The target is the heme-degrading monooxygenase HmoA from Luteibacter: MTTPSDPNDSPTPPTPAPGFAVIYRWRIHAGREADFVAAWSRITGLLKSERGSLGARLHRGQDGIWYSYAQWSTEAARAEAFSLGPVDEAAQAVMKDAIAESFPEIPLEPVVDLLIRA

The starting binder is a nanobody, numbered sequentially rather than by an antibody scheme: QVQLQESGGGLVQAGGSLRLSCAASGYTFSDYSMGWYRQAPGKEREFVAAILWNGTTYYADSVKGRFTISRDNAKNTVYLQMNSLKPEDTAVYYCAAFSESGFPLFYWGQGTQVTVSS

Computed backbone of the complex, before any changes:
């Protein structure tokens, strides 16, 4: 009979669990979608590599609205990360120019994660 | 359209004080976080201080204890009180607005020069 693994025997520390998630929503100017995707991807990648983001996914809704799901360890971690300033000023400018309308964010408390990991 | 106008910069001797102001218009001021960022010649713009829409403050380590950020929502104005100034504080100081409730897109003022002589 095998003994269950002791969590203290794990060789790799777990990734911080997300305690805060958020949905962002935008309408994008016709013809500017590729520019928006590139700028969003650049900014989000830098937030992940440099500012503590736990990642994000961008979606095109069938309703014509674009949705970004993003994860952070806490809302305070996101607030401090944002206060440090833009991660890429040029990408910010492209993103702002591509956005036709922004909607209020939807903050979320993660409860269960059953996503298939890529 | 977000508009920010800084004032209060100038020449001051080391050890002196200055108070920067940033008047904001073109948006609902109380919904936005505000910050001060600075750029010395040949350097990238760097974070100095931020005050969130809910009043929470953050400071760069290099200015903690010397600089104080504050805001007056009734006057749509953010302030930076700079005490015990040092020559390394010499820079163009920029006011910025960004929203905690939305993706962090930054809107910049024109900048005000602060020069600290030794």
């Amino acid at each position: 009979m095998t003994t269950p693994s002791d969590p203290n025997d794990s060789p790799t520390p777990p990734t911080p669990a997300p305690g805060f998630a958020v949905i962002y929503r935008w309408r994008i100017h016709a013809g500017r979608e590729a520019d928006f995707v590139a700028a969003w991807s650049r900014i989000t990648g830098l937030l992940k590599s440099e500012r503590g983001s736990l990642g994000a996914r961008l979606h095109r809704g069938q309703d014509g609205i674009w949705y970004s799901y993003a994860q952070w360890s806490t809302e305070a971690a996101r607030a401090e990360a944002f206060s440090l300033g833009p991660v890429d000023e040029a990408a910010q400018a492209v993103m702002k120019d591509a956005i036709a309308e922004s909607f209020p964010e939807i903050p979320l408390e993660p409860v269960v994660d059953l996503l298939i990991r890529a | 359209q977000v508009q920010l106008q800084e004032s209060g910069g100038g020449l001051v001797q080391a050890g002196g004080s200055l108070r920067l102001s940033c008047a904001a218009s073109g948006y609902t001021f109380s919904d936005y976080s505000m910050g001060w960022y600075r750029q010395a010649p040949g350097k990238e713009r760097e974070f100095v201080a931020a005050i969130l829409w809910n009043g929470t403050t953050y400071y760069a380590d290099s200015v903690k204890g010397r600089f104080t950020i504050s805001r007056d929502n009734a006057k749509n104005t953010v302030y930076l009180q700079m005490n015990s100034l040092k020559p390394e504080d010499t820079a163009v100081y920029y006011c910025a607005a960004f929203s905690e409730s939305g993706f962090p897109l930054f809107y910049w003022g024109q900048g005000t020069q602060v020069t600290v002589s030794s």

The site includes a target helix carrying A79, F82 and S83, a loop at G85 and P86, and another helix carrying Q92, M95 and K96, with strand residues Y24 and W26 nearby. The nanobody meets it mainly with CDR3, helped by CDR2 and the framework. All structures and binding effects here are model predictions, and experiments might show something different.

Trial 1 makes the replacements E100M and F106I, and predicted binding strength is far lower than for the starting design, which remains the running best. Binder E100 had hydrogen-bonded through its backbone to target R78, while binder F106 lay against target G85 and P86. The variant cannot be placed reliably, so neither replacement can be singled out.

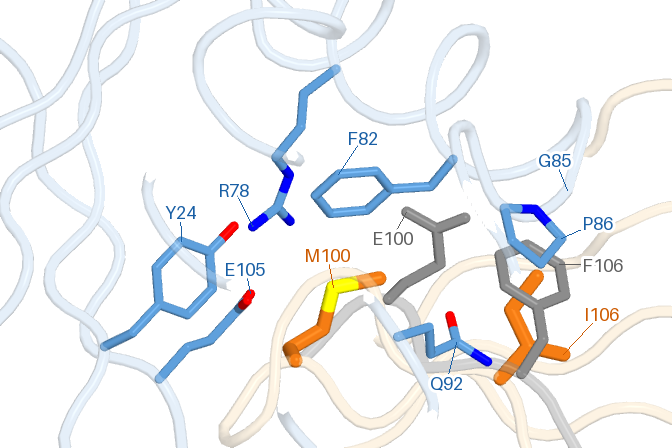
E100M and F106I near target R78, G85 and P86, with old side chains in gray, new ones in orange and target residues in blue. These views use one predicted model apiece and draw its polar contacts as dashes; the description keeps to bonds found in a majority of the models.

Trial 2 tries P104L, which, per the model, probably leaves recognition of the target intact. Leucine keeps proline's contact with target F82 and backbone hydrogen bond to target Q92, and also reaches target L47. Binder S101 and F106 lose backbone hydrogen bonding, perhaps offsetting that gain. Proline stays.

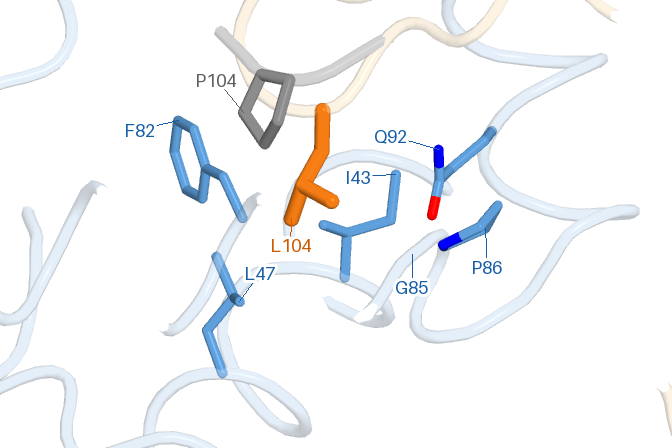
P104L beside target L47, F82 and Q92.

Trial 3 combines W53S and E100L, and the modelled hold is about as tight as before. Binder position 53 makes no lasting contact with either side chain. At binder position 100, leucine trades contacts with target R78 and A79 for packing against target F82, suggesting that the negative charge is dispensable. Neither replacement is kept.

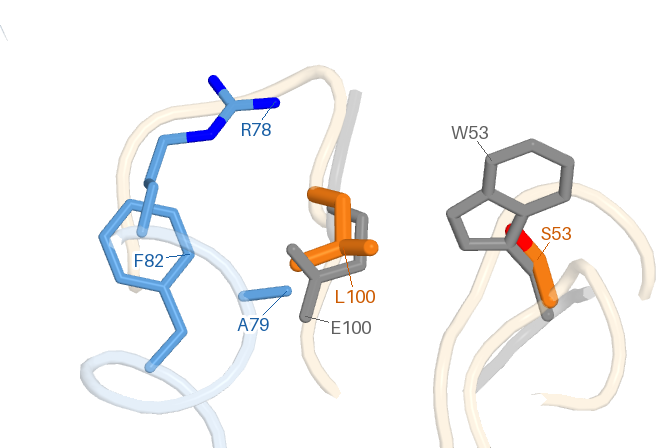
W53S and E100L, with target R78, A79 and F82.

Trial 4, A50R, is predicted to bind far worse than the running best. The small A50 in binder CDR2 sits against target S83, and with arginine no dependable arrangement of the complex emerges. There may be too little room for a long, charged side chain, and the replacement is dropped.

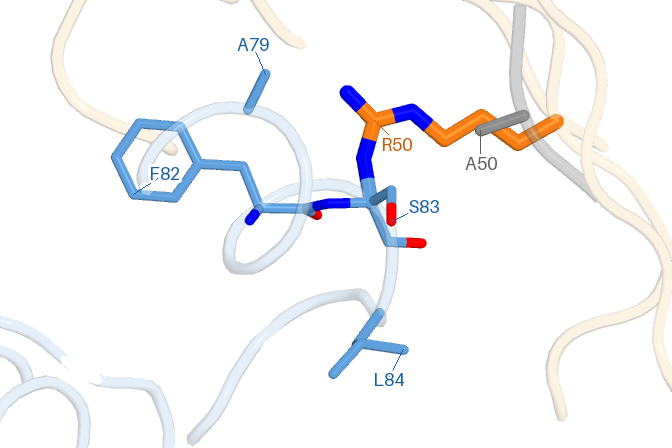
A50R near target F82, S83 and L84.

Trial 5 introduces L105F, and interaction with the target is expected to be favoured. Leucine touched target Q92 and K96, whereas phenylalanine lies against target M95, K96 and I99. Reaching this nonpolar patch may outweigh the loss of binder F106's backbone hydrogen bonds. This becomes the running best.

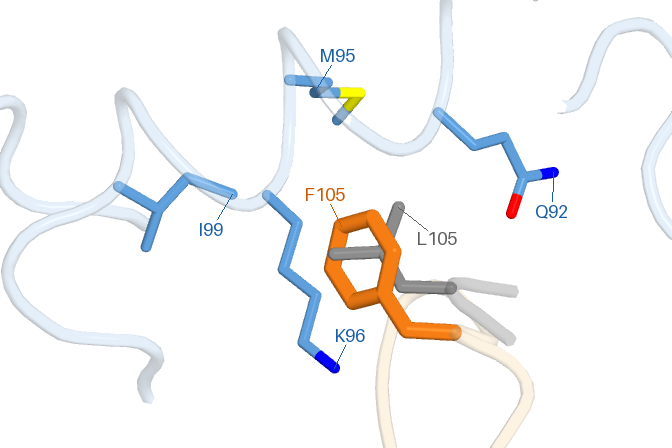
L105F alongside target Q92, M95, K96 and I99.

In trial 6, with F106D, computed engagement of the target wanes sharply. The binder's ring had covered target G85 and P86, which offer no positive charge to compensate for burying an aspartate. That is a plausible reason, though the variant has no trustworthy structure to inspect. F106 stays.

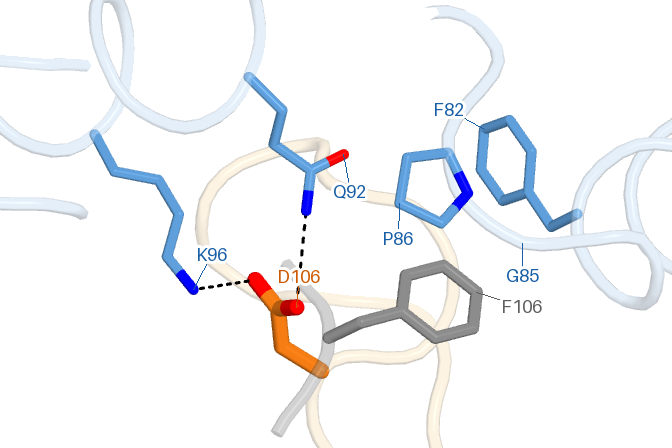
F106D near target G85 and P86.

Trial 7 pairs G102R with F105L, and modelled binding strength seems higher than for the running best. Glycine only grazed the target, whereas arginine hydrogen-bonds to the backbone of target S102 and rests on target P104. The restored leucine gives up target M95 and I99 but keeps target K96. This new running best differs from the start only by G102R, so its advantage over the start belongs to the arginine.

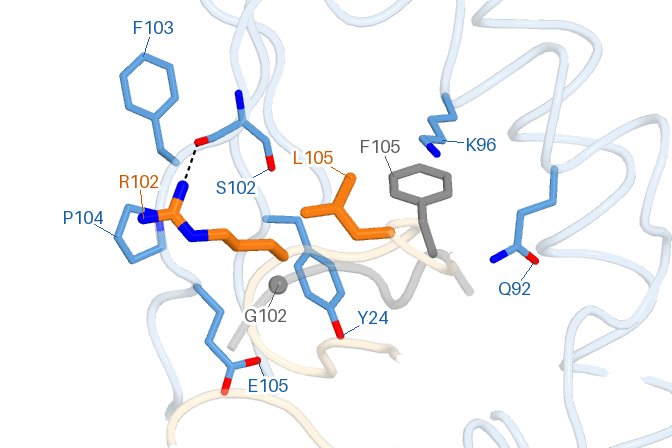
G102R and F105L, with target K96, S102 and P104.

Trial 8 makes F98W and F106L, which the model suggests probably impair recognition. Binder position 98 keeps target S83 but loses target F82. Binder position 106 keeps target P86 and gains a backbone hydrogen bond to target K96, but leaves target G85. The phenylalanines may fit these surfaces more closely, and both are retained.

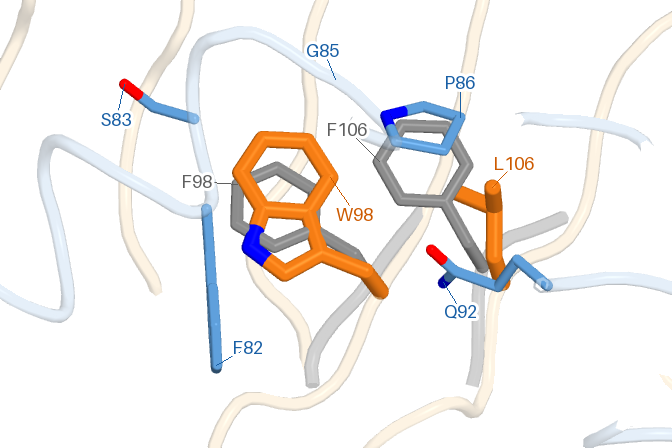
F98W and F106L beside target F82, S83, G85 and P86.

Trial 9 brings R102V and F103M, and the predicted hold is much looser. Valine touches target S102, but its side chain cannot donate arginine's hydrogen bond. Methionine still meets target Y24, W26 and M95, yet lacks the ring's contacts with target I43 and F82. Either loss could matter, and the pair is discarded.

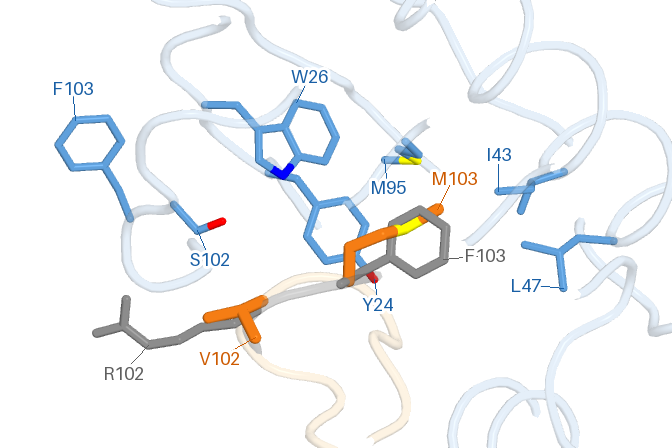
R102V and F103M among target Y24, W26, I43, M95 and S102.

Trial 10, Y58L with F98S, comes out far worse than the running best in the prediction. Leucine preserves tyrosine's contact with target E80, while serine only brushes target F82, where phenylalanine had pressed on target F82 and S83. The salt bridge from binder R45 to target E89 also disappears. Lost aromatic packing is a possible cause, though it is not isolated, and neither replacement is kept.

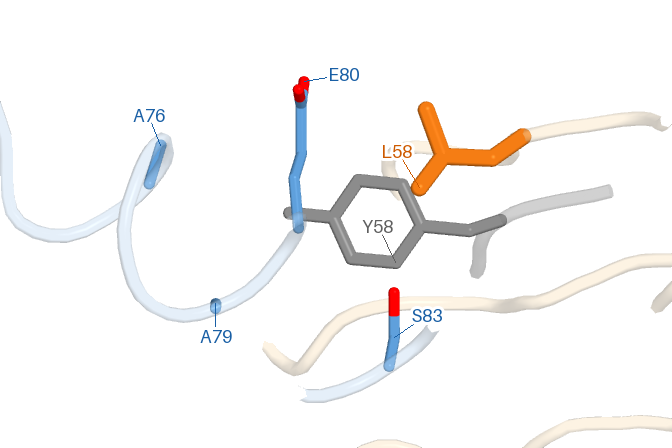
Y58L near target A79, E80 and S83.

Trial 11 combines E100L and F103W, and the interaction is predicted to be favoured. Leucine loses a backbone hydrogen bond to target Y24 but lies against target A79 and F82. Tryptophan keeps phenylalanine's contacts and adds packing against target W26 and W40, so it may fill this hydrophobic pocket more completely. The level result in trial 3, which included E100L, points toward tryptophan without proving it responsible. Both replacements enter the running best.

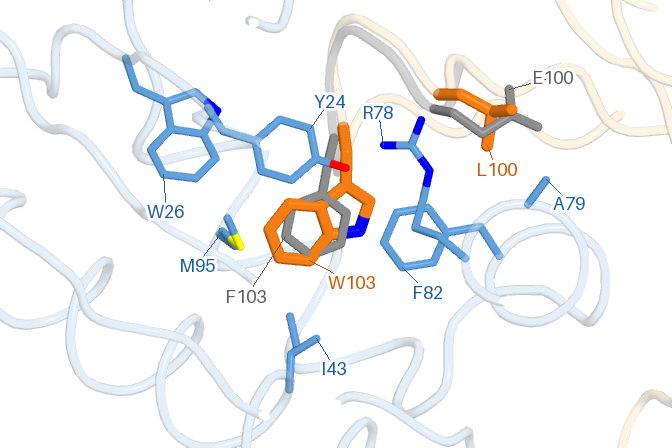
E100L and F103W among target Y24, W26, A79, F82 and M95.

In trial 12, with L52D and L100I, modelled engagement wanes. Binder position 52 is marginal to the interface before and after, although it now puts a charge near target A79. Isoleucine loses leucine's packing against target A79 and F82, perhaps because it branches closer to the backbone. The running best is unchanged.

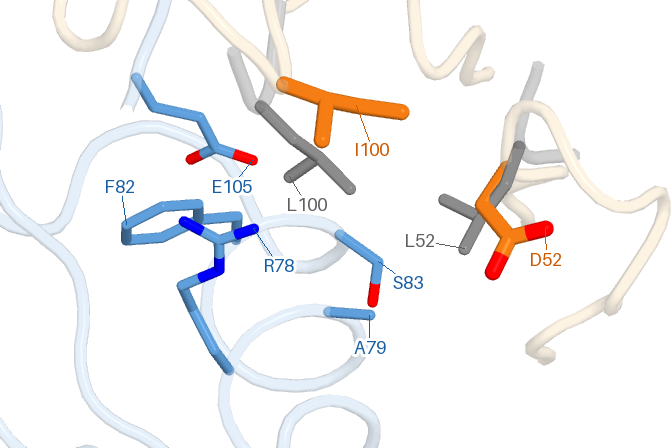
L52D and L100I, with target R78, A79 and F82.

Trial 13 tests W103V, and computed binding strength is far lower than for the running best. Tryptophan spanned the pocket formed by target Y24, W26, W40, I43, F82 and M95, while valine merely skims target W26 and I99. As a lone replacement, this is good evidence that the pocket needs bulk as well as hydrophobicity. Tryptophan stays.

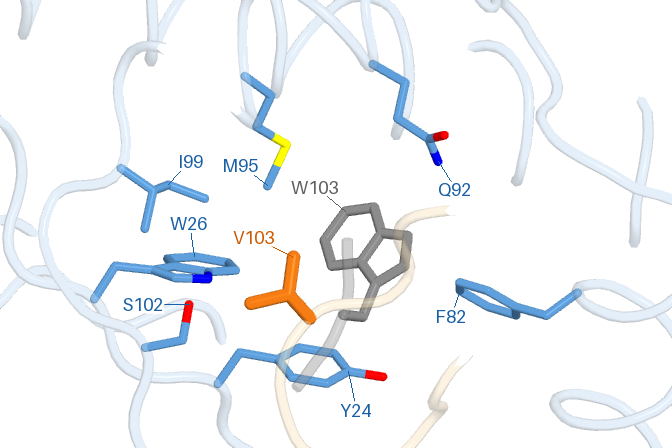
W103V among target Y24, W26, F82, M95 and I99.

Trial 14 makes F98A and F106Y, which, per the model, probably impair recognition severely. Alanine no longer reaches target S83. Tyrosine still covers target G85 and P86 and gains a hydrogen bond to the backbone of target F82, though the backbone bond to target K96 goes. Removing the binder's ring at position 98 would fit with trial 10, but tyrosine may also carry a cost. Both are dropped.

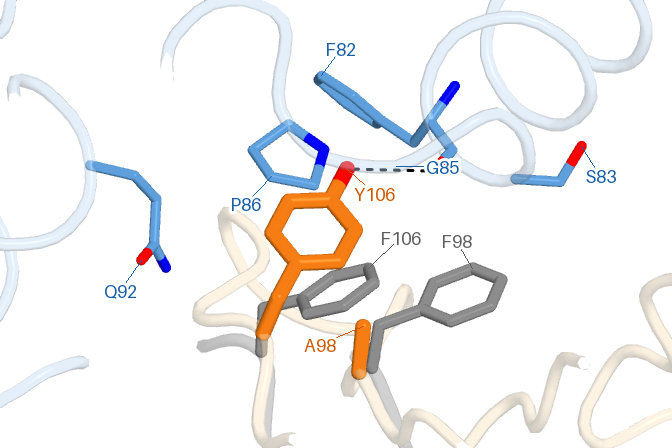
F98A and F106Y beside target F82, S83, G85 and P86.

Trial 15 introduces A50S and R102S, and the expected hold is looser. Binder position 50 scarcely meets target S83 either way. Serine at binder position 102 loses arginine's hydrogen bond to target S102 and its packing against target F103 and P104, so shorter reach is the likelier explanation. The running best stands.

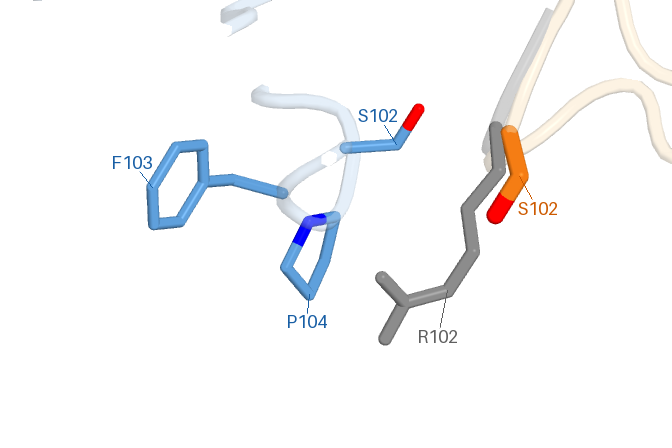
R102S near target S102, F103 and P104.

Trial 16, Y107Q, is predicted to be roughly equivalent to the running best. Glutamine gives up most of tyrosine's contact with target K96, while binder W108 gains a hydrogen bond to target E89. The ring may contribute little, or the new bond may compensate. The replacement is not kept.

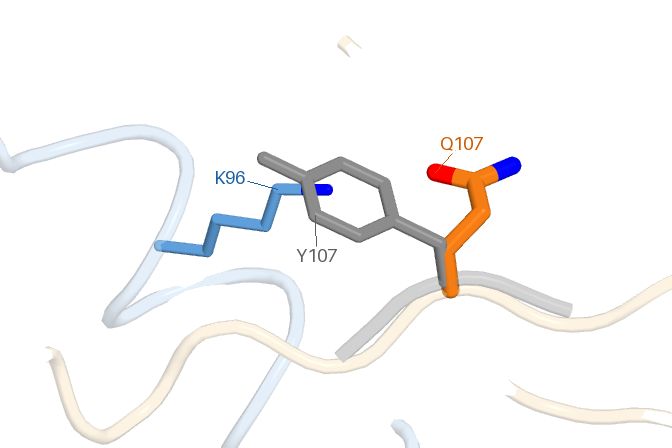
Y107Q beside target K96.

The best design overall comes from trial 11, carries E100L, G102R and F103W, and is predicted to bind far better than the start, with a confidently modelled interface: QVQLQESGGGLVQAGGSLRLSCAASGYTFSDYSMGWYRQAPGKEREFVAAILWNGTTYYADSVKGRFTISRDNAKNTVYLQMNSLKPEDTAVYYCAAFSLSRWPLFYWGQGTQVTVSS

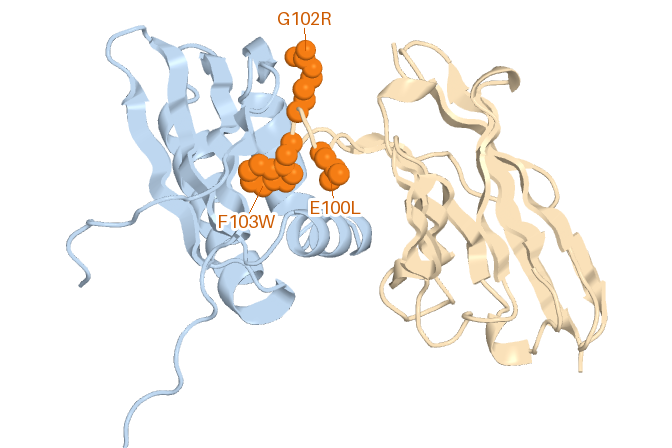
The final complex, with the target in pale blue, the binder in pale orange and side chains that differ from the start as orange spheres.

Against this target, the predictions favour a large aromatic side chain at binder position 103, filling the pocket around target Y24, W26 and M95. Beside it, they favour arginine at binder position 102, long enough to hydrogen-bond to the backbone of target S102. Leucine suits binder position 100, against target A79 and F82. Phenylalanines are preferred at binder positions 98 and 106, against target S83 and the G85 and P86 loop, although much of that evidence comes from paired replacements. Binder framework residues Y37, R45 and F47 supply hydrogen bonding, a salt bridge and packing, but are never varied.

Binder positions 104, 105 and 107 tolerate the replacements tried. The predictions argue against shrinking the side chains at binder positions 98, 102 and 103, putting a negative charge at position 106, or crowding position 50 with a large charged residue.